# Reshaping a minibinder against a PemK/MazF family toxin

The starting design is a 64-residue minibinder that lays two helices against a type II toxin-antitoxin system PemK/MazF family toxin from Alphaproteobacteria. All structures and outcomes here come from a prediction model, so real binding may differ.

Target: MSGRPGTRHAAAKRSCFVRYSSRTPSSRNPPCSSRNGLVKKTKRPSVICERYDTIVVPFPFADIPILKRRPAAVISAGGFNRANDATVVAMITTAKASNWPSDVAITDLDAAGLRVPCLIRWRMATIPNDLVLRRLGELNPLDRLECERQLANILR

Starting design: MTEEEKEAQRLFDKMNGEIIILLRWLAENGVDTEHPTYQRYWGRVKAATKEFMKLAMKIYREYQ

This is the structural model for those sequences.
């Protein structure tokens, strides 16, 4: 499904998330609703994320609230994700002044479906596959390579 | 931040640590779901995740 719709640099915040409900009809009212991706969440367990996909998941966050719909990068391989019905993801956050030595800046925001400068930080969670809300895109080859390097470094 | 939110962050950090241990083992040994060590490490990840998600989902519903 090559997409479509238009992601853009609208959100200025840490939110880094994209409304892929091209399905968000322009209905005025509301609906759009409680959240931009209002559309009913019908993720099916049969959708298996692949390593370095960028996805929207309920992810804990330091300020508030604890779980928000946030972008995250898939770290575990599709075989693991399928076998365990769960996916390991790493935090994606905005590229502010704070920066950890192992953070990976995402250089191709369009490929990743992101709208503001973001980085990957190696705070990870395991998310059941049925809680994956949407796929945003994927890291480009150069960003994947840097992730491989930094991940190997923190796993030694 | 509420006390529940602080506890959820602690449980997240615990889950993250277990994930790192599992990933380190997988990097050396690959995925073999029958290997006893894999089962132990994945089991620890699952238990920590269950604890975290139970509290995190409770908090999430309160924000609805």
């Amino acid at each position: 499904m090559s997409g479509r719709p238009g992601t853009r640099h609208a959100a200025a915040k840490r939110s880094c998330f994209v409304r892929y409900s091209s399905r968000t009809p322009s209905s005025r009212n509301p609906p759009c609703s409680s959240r931009n991706g209002l559309v009913k969440k019908t993720k099916r367990p049969s959708v298996i994320c692949e390593r370095y996909d960028t996805i929207v998941v309920p992810f804990p966050f330091a300020d508030i609230p604890i779980l928000k719909r946030r972008p995250a990068a898939v770290i575990s391989a599709g075989g693991f994700n399928r076998a365990n019905d769960a996916t390991v993801v790493a935090m994606i956050t905005t590229a502010k002044a704070s920066n950890w030595p192992s953070d990976v800046a995402i250089t191709d925001l369009d490929a990743a479906g992101l709208r503001v400068p973001c980085l990957i930080r190696w705070r990870m969670a395991t998310i059941p596959n049925d809680l994956v809300l949407r796929r945003l895109g994927e890291l480009n080859p150069l960003d994947r390579l840097e992730c491989e390097r930094q991940l190997a470094n923190i796993l030694r | 931040m509420t006390e529940e939110e602080k506890e959820a962050q602690r449980l997240f950090d615990k889950m993250n640590g277990e994930i790192i241990i599992l990933l380190r083992w997988l990097a050396e040994n690959g995925v073999d779901t029958e290997h006893p060590t894999y089962q132990r490490y994945w089991g620890r990840v699952k238990a920590a995740t269950k604890e975290f998600m139970k509290l995190a989902m409770k908090i999430y519903r309160e924000y609805q």

The binder's first helix rests on a target strand running from Arg123 to Thr126. Its second reaches from the target's Phe80 and Asn84 to a loop carrying Pro65, Ile66 and Leu67. Each trial modifies the running best and is compared with it.

## Leu23Lys and Ile59Thr

What happens when two hydrophobic binder residues turn polar? Leu23 packs against the target's Met124 and Leu155, and Ile59 against its Ile66.

The variant is much less likely to bind, by the model, which cannot place it confidently. Burying lysine's charge among greasy side chains is a plausible cost, though threonine may contribute.

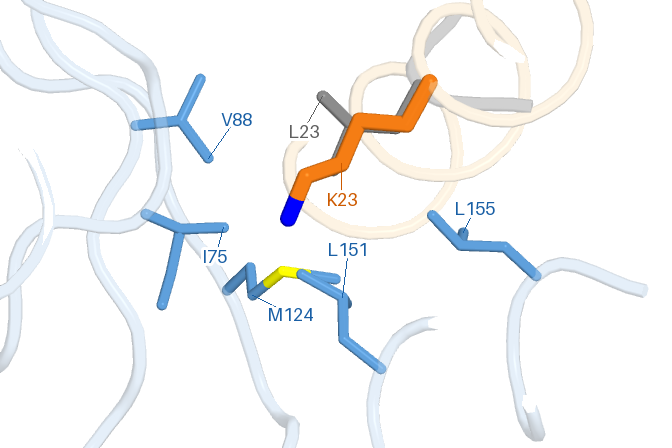
Leu23Lys laid onto the earlier pose near the target's Met124 and Leu155, with the old side chain gray, the new one orange and target residues blue. Here and below, any dashes link polar atoms that lie close in one sampled model; only those that persist from model to model count as bonds in the text.

## Trp42Lys and Ala56Arg

Can the second helix take two positive charges? Trp42 touches the target's Phe80, Asn84, Ala86 and Thr126 and hydrogen-bonds to Asn84, while Ala56 meets its Leu67.

Predicted binding is greatly reduced, and no reliable pose emerges. Lysine cannot reproduce tryptophan's broad, flat surface, and arginine may crowd the space that alanine fills.

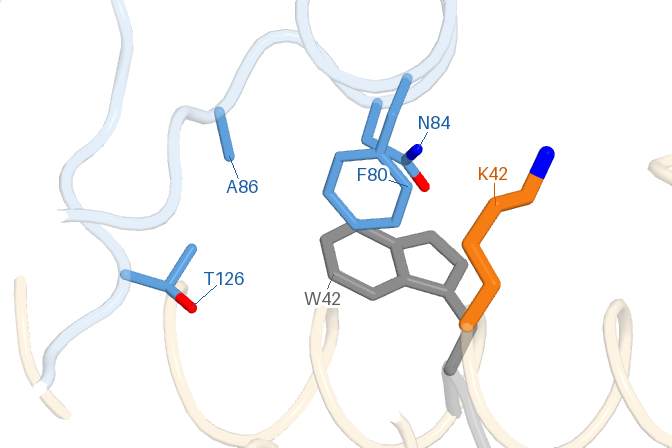
Trp42Lys beside the target's Phe80, Asn84, Ala86 and Thr126.

## Met15Trp and Tyr63Arg

How about a ring at one contact and a charge at another? The binder's Met15 lies on the target's Ala125, and Tyr63 on its Pro65.

The modelled interface deteriorates sharply, leaving the binder's placement uncertain. Rigid tryptophan may not fit where methionine bends, but the effects of the two replacements cannot be separated.

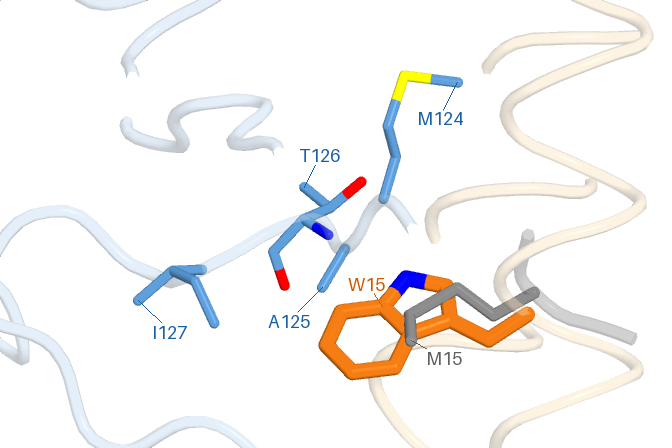
Met15Trp near the target strand from Met124 to Ile127.

## Ile19Gln and Leu23Trp

What if the first helix gains an amide and a large ring? Ile19 covers the target's Met124, Ala125 and Thr126, and Leu23 adjoins its Met124 and Leu155.

This is a far poorer predicted binder, with no dependable pose. Glutamine may bury an unsatisfied polar group, and tryptophan may overfill the leucine's site.

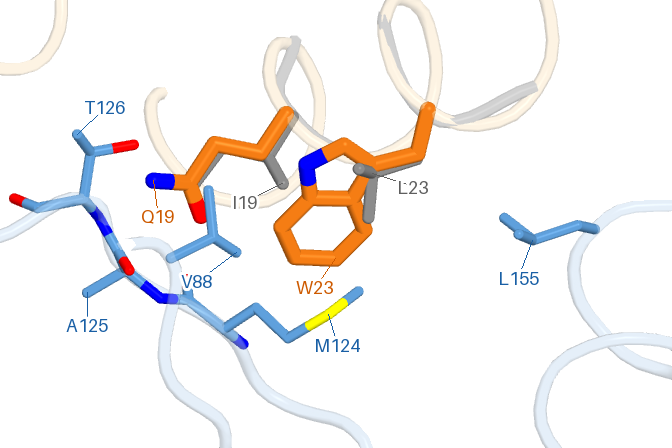
Ile19Gln and Leu23Trp laid onto the earlier pose by the target's Val88, Met124, Ala125 and Leu155.

## Ile59Leu

Does moving a branch point matter? The binder's Ile59 sits against the target's Ile66.

The modelled interaction gets much stronger, and this variant becomes the running best. Leu59 still touches Ile66, while the binder loses Glu5's contact with that residue and Tyr60's hydrogen bond to the target's Arg69. These contacts do not explain the gain, though leucine's greater preference for helices could help.

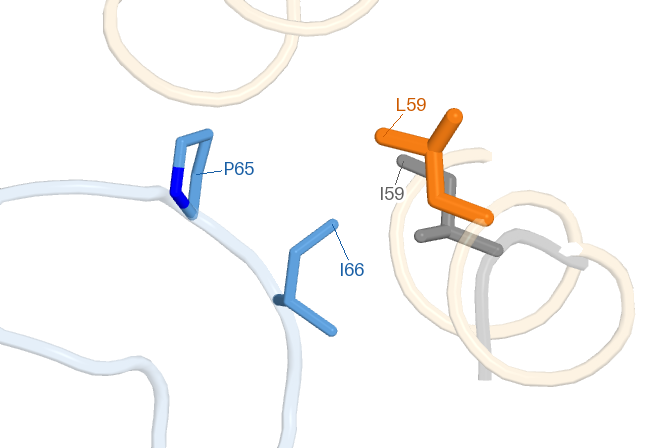
Ile59Leu next to the target's Pro65 and Ile66.

## Leu22Phe and Phe52His

What comes of adding a phenyl ring in one helix and giving one up in the other? Leu22 contacts the target's Phe80, and Phe52 its Pro60 and Leu67.

Predicted binding is improved, so both replacements are carried forward. Phe22 keeps the Phe80 contact, whereas His52 only grazes Pro60. The binder's Phe12 also trades the target's Phe59 for Phe61 and Ala62. Aromatic packing at position 22 is a possible reason, but neither replacement is tested alone.

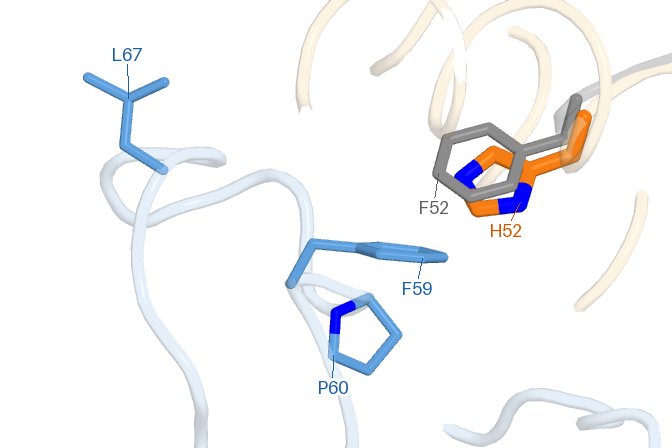
Phe52His near the target's Phe59, Pro60 and Leu67.

## Met15Trp and Arg24Lys

How does tryptophan at position 15 fare with a different partner? Met15 rests on the target's Ala125, while Arg24 touches its Leu155 and hydrogen-bonds to the backbone of Ile154 and Leu155.

The modelled interaction gets far weaker, and the model settles on no convincing arrangement. Suspicion falls on tryptophan's bulk, since this repeats the earlier Met15Trp result, although lysine is not ruled out.

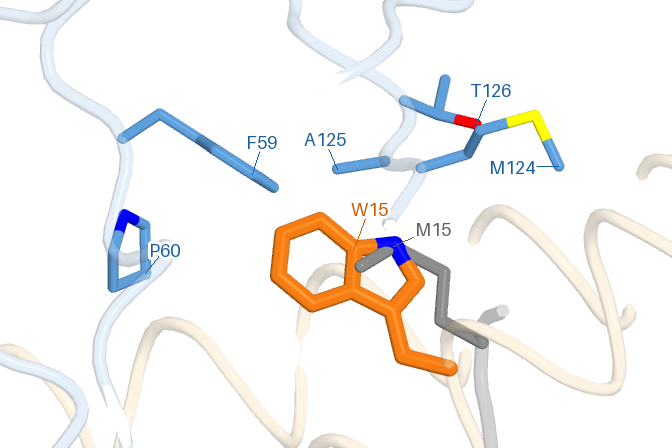
Met15Trp among the target's Phe59, Pro60, Met124, Ala125 and Thr126.

## Leu23Ile and Arg24Gln

What about an isomer at position 23 and a neutral neighbour? Leu23 packs against the target's Met124 and Leu155, and Arg24 bonds to the backbone of its Ile154 and Leu155.

By the model, the variant is much less likely to bind. Ile23 retains both partners and Gln24 keeps the hydrogen bond to Leu155, so the contacts hardly account for so large a drop. Isoleucine's shape or the lost positive charge near the target's C-terminus may matter.

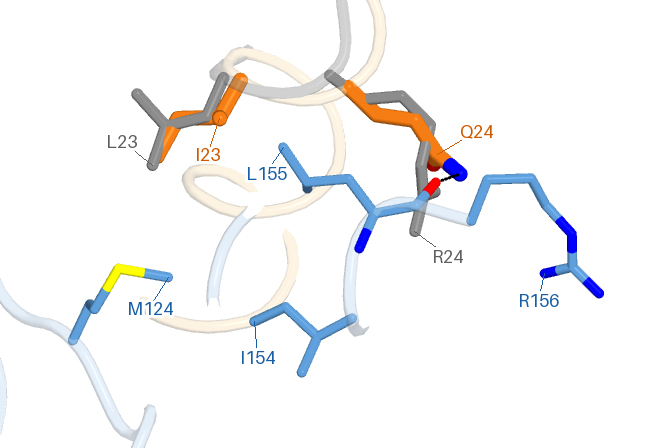
Arg24Gln and Leu23Ile beside the target's Met124, Ile154, Leu155 and Arg156.

## Ala8Ser and Arg24Tyr

Where do two hydroxyl-bearing side chains lead? The binder's Ala8 has no consistent partner, while Arg24 donates hydrogen bonds to the target's backbone at Ile154 and Leu155.

The result is a poorer predicted binder. The pose moves, and Ser8 meets the target's Pro65. Tyr24 touches Leu155 but makes no backbone hydrogen bond, a loss that may outweigh the added packing.

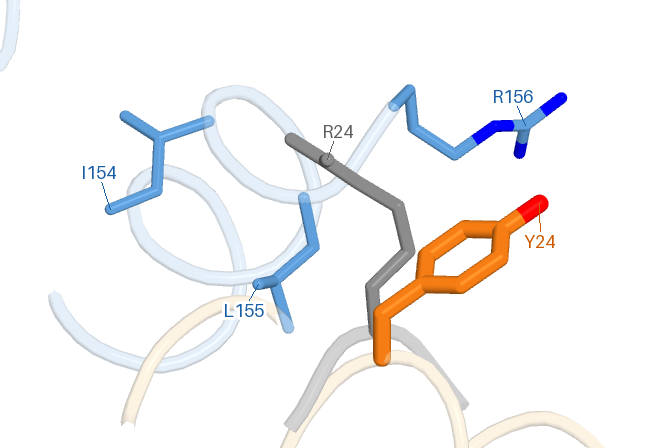
Arg24Tyr by the target's Ile154, Leu155 and Arg156.

## Ile19Lys and Thr49Val

Can one helix gain a charge while the other sheds a hydroxyl? Ile19 touches the target's Met124 and Ala125, and Thr49 its Thr126.

Predicted binding falls steeply, and the binder has no trustworthy placement. Together with the glutamine variant, this suggests that position 19 needs a nonpolar side chain, though both trials include a second replacement.

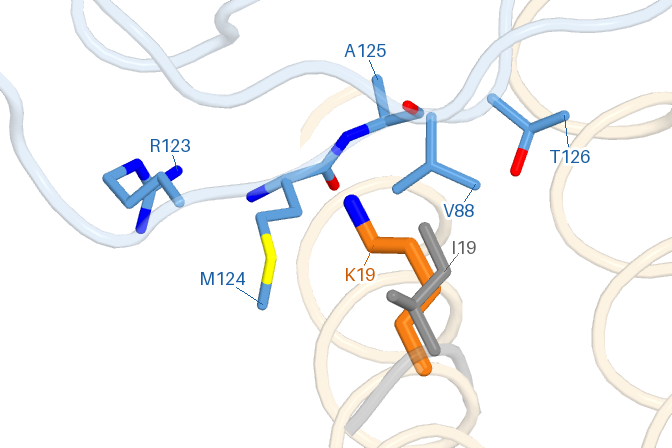
Ile19Lys laid onto the earlier pose near the target's Val88, Met124 and Ala125.

## Gln9Glu and Tyr63Arg

What do opposite charges do near the binder's two ends? Gln9 contacts the target's Ala62, and Tyr63 now lies against its Leu67.

The modelled interface deteriorates. Glu9 still reaches Ala62, but Arg63 finds no lasting partner. Lost ring packing could be responsible, as could an acid placed near the target's Asp63.

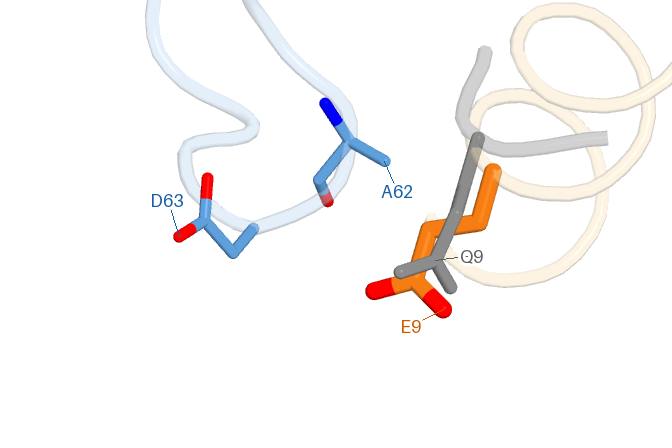
Gln9Glu near the target's Ala62 and Asp63.

## Tyr38Phe

What does removing a single hydroxyl do? The binder's Tyr38, which hydrogen-bonds to the target's Asn84 in the starting design, only brushes its Phe80 in the running best.

The modelled interaction gets much weaker. Phe38 brushes Phe80 just as lightly, and the binder's Leu59 picks up the target's Leu67. The hydroxyl seems to matter, but the contacts do not show why.

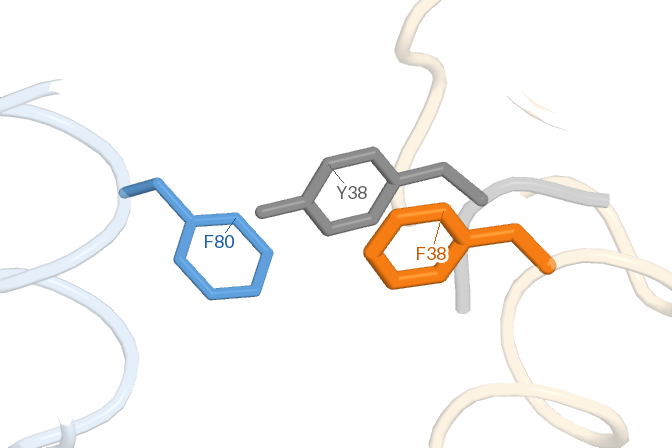
Tyr38Phe beside the target's Phe80.

## Asn16Thr and Tyr60Ala

How do shorter side chains fare? Asn16 hydrogen-bonds to the backbone of the target's Met124, and Tyr60 packs against its Pro58 and Leu67.

The model finds this variant less likely to bind. Thr16 preserves the hydrogen bond, while Ala60 touches only Leu67, and the binder's Ala56 and Met57 lose the target's Phe59. Thinner packing here may be the cost, though threonine could share the blame.

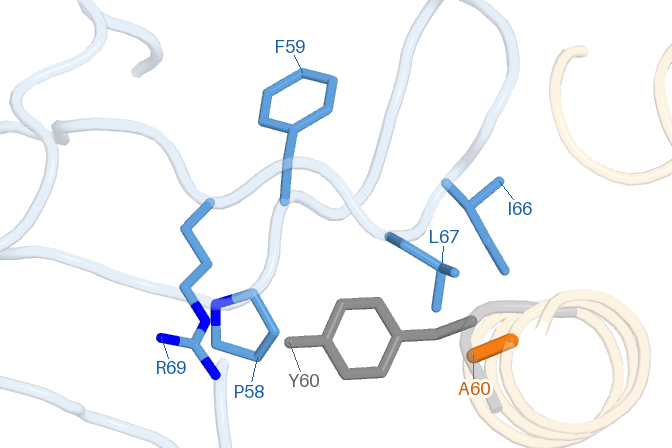
Tyr60Ala near the target's Pro58, Phe59, Leu67 and Arg69.

## Arg24Lys and Tyr60Arg

What if both positions take long, basic side chains? Arg24 bonds to the target's backbone at Ile154 and Leu155, and Tyr60 touches its Pro58 and Leu67.

The modelled interface improves, making this the running best. Lys24 keeps the packing and hydrogen bond with Leu155, and Arg60 lies along Leu67. The binder shifts, bringing Met1 and Glu5 onto the target's Pro65 and Phe12 back to its Phe59. The new seating may explain the gain, which cannot be assigned to either replacement. Lysine's success here also points to tryptophan as the trouble in their earlier pairing.

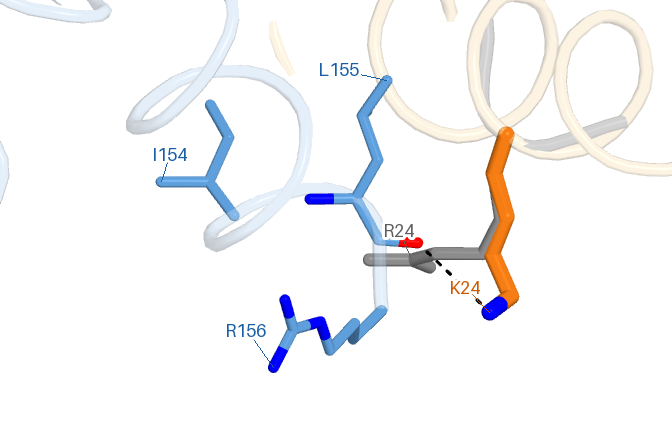
Arg24Lys beside the target's Ile154, Leu155 and Arg156.

## Gln9Glu

What does this replacement do by itself? The binder's Gln9 now hydrogen-bonds to the backbone of the target's Ala62.

Predicted binding is reduced. Glu9 makes only glancing contact with Ala62, probably because a carboxylate cannot donate a hydrogen bond as an amide can. The target's nearby Asp63 may also repel it.

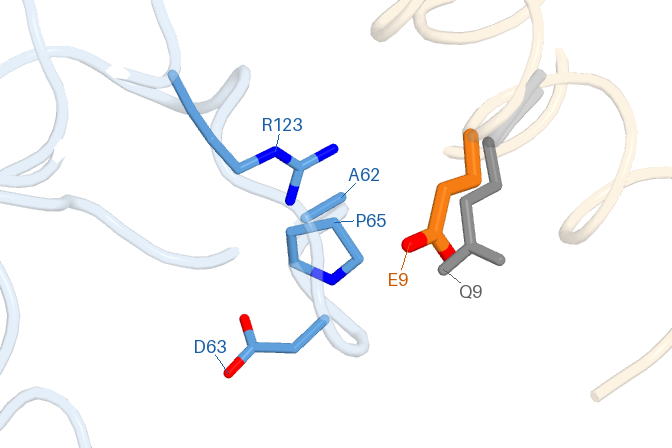
Gln9Glu among the target's Ala62, Asp63, Pro65 and Arg123.

## Met15Tyr

How does tyrosine compare with methionine? The binder's Met15 still rests on the target's Ala125.

This single replacement gives a far poorer predicted binder, whose position the model cannot pin down. In line with both tryptophan variants, the likely reason is that a bulky ring does not fit against this strand.

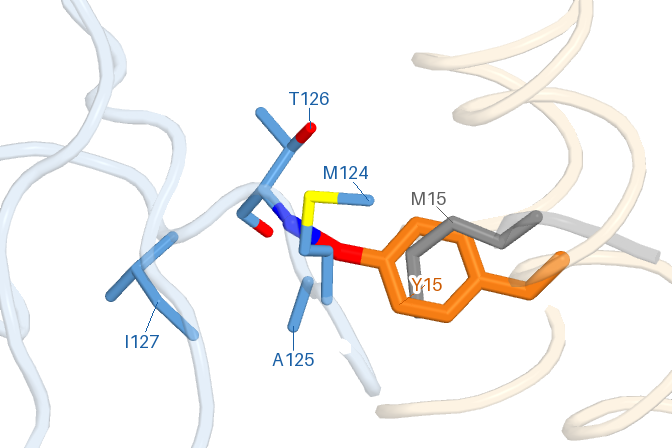
Met15Tyr near the target's Met124, Ala125, Thr126 and Ile127.

## Met1Ala and Leu23Glu

What follows from trimming the first residue and making position 23 acidic? Met1 touches the target's Pro65, and Leu23 its Met124 and Leu155.

The modelled interaction weakens drastically, with no well-defined complex. A charge buried in a hydrophobic site is the likelier cause, although the trimmed methionine may add to it.

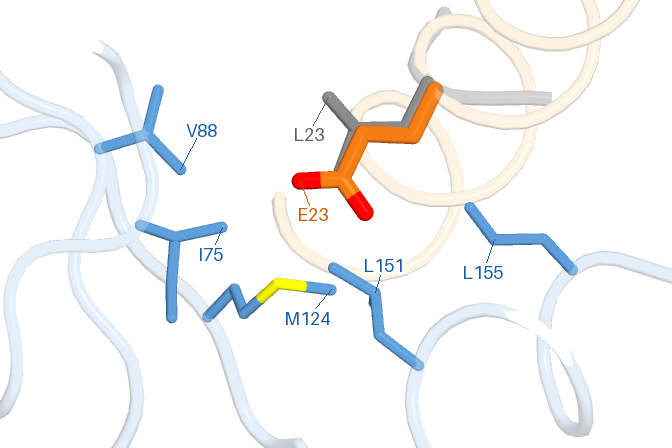
Leu23Glu laid onto the earlier pose near the target's Ile75, Val88, Met124, Leu151 and Leu155.

## Phe22Val

Does size matter at position 22? The binder's Phe22 packs against the target's Phe80.

The variant is less likely to bind, by the model. Val22 makes no steady contact, presumably being too short to reach Phe80 as leucine and phenylalanine do. Elsewhere, the binder's Gln9 loses its hydrogen bond, and its Arg60 comes close to the target's like-charged Arg69.

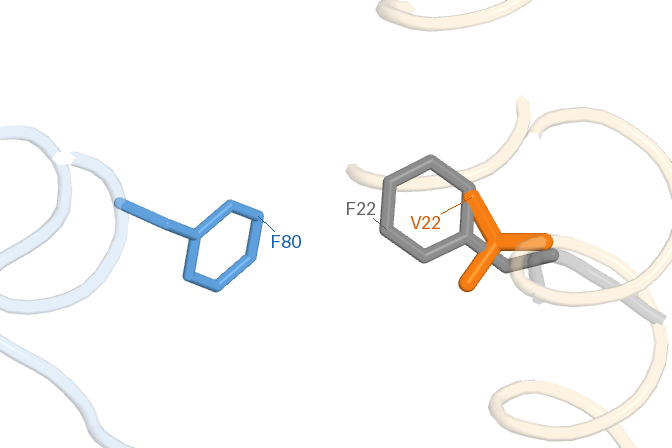
Phe22Val beside the target's Phe80.

## Asp13Lys and Met53Glu

What happens when one charge is reversed and another is added? Asp13, salt-bridged to the target's Arg123 at the start, now just skims it, while Met53 packs against the target's Leu131.

Predicted binding is greatly reduced. Lys13 holds no stable contact, and Glu53 only grazes the target's Pro128 and Leu131. Lysine may be repelled by Arg123, and glutamate is a poor match for those nonpolar residues.

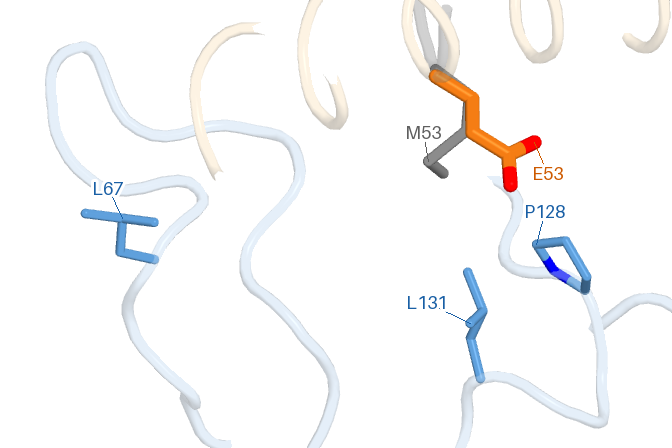
Met53Glu near the target's Leu67, Pro128 and Leu131.

## The final design

The best design overall comes from the Arg24Lys and Tyr60Arg trial and also carries Ile59Leu, Leu22Phe and Phe52His. It is a far better predicted binder than the start, and the model is confident in its interface.

Final design: MTEEEKEAQRLFDKMNGEIIIFLKWLAENGVDTEHPTYQRYWGRVKAATKEHMKLAMKLRREYQ

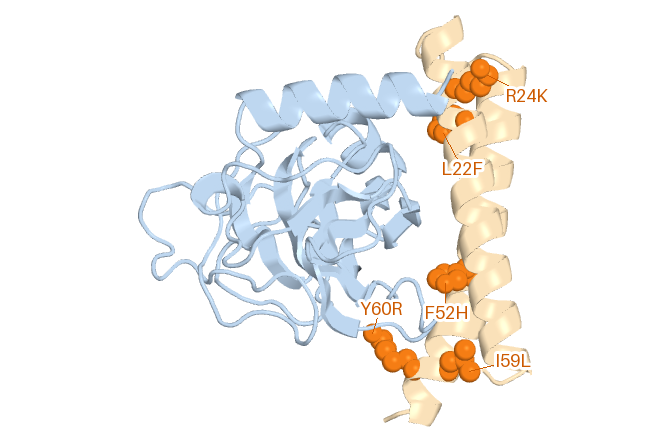
The whole final complex, with the target pale blue, the binder pale orange and side chains that differ from the start as orange spheres.

## What this target wants

The predictions favor a closely fitted hydrophobic face against the target's Met124, Ala125 and Leu155, made of flexible methionine at binder position 15, isoleucine at 19 and leucine at 23. Phe12 extends that face toward the target's Phe59 and Pro60. The binder's Phe22 and Trp42 cover the target's Phe80, its Met53 meets Leu131, and its Leu59 suits Ile66.

The favored polar contacts use target backbone, with the binder's Gln9 bonding to Ala62, Asn16 to Met124 and a basic residue at 24 to Leu155. The binder's Trp42 adds a hydrogen bond to the target's Asn84.

The predictions argue against bulky rings at binder position 15, an acid at 9, a short side chain at 22 and removing the hydroxyl of Tyr38. Less certainly, because the evidence comes from paired replacements, they also argue against charges at 19, 23, 42 and 53.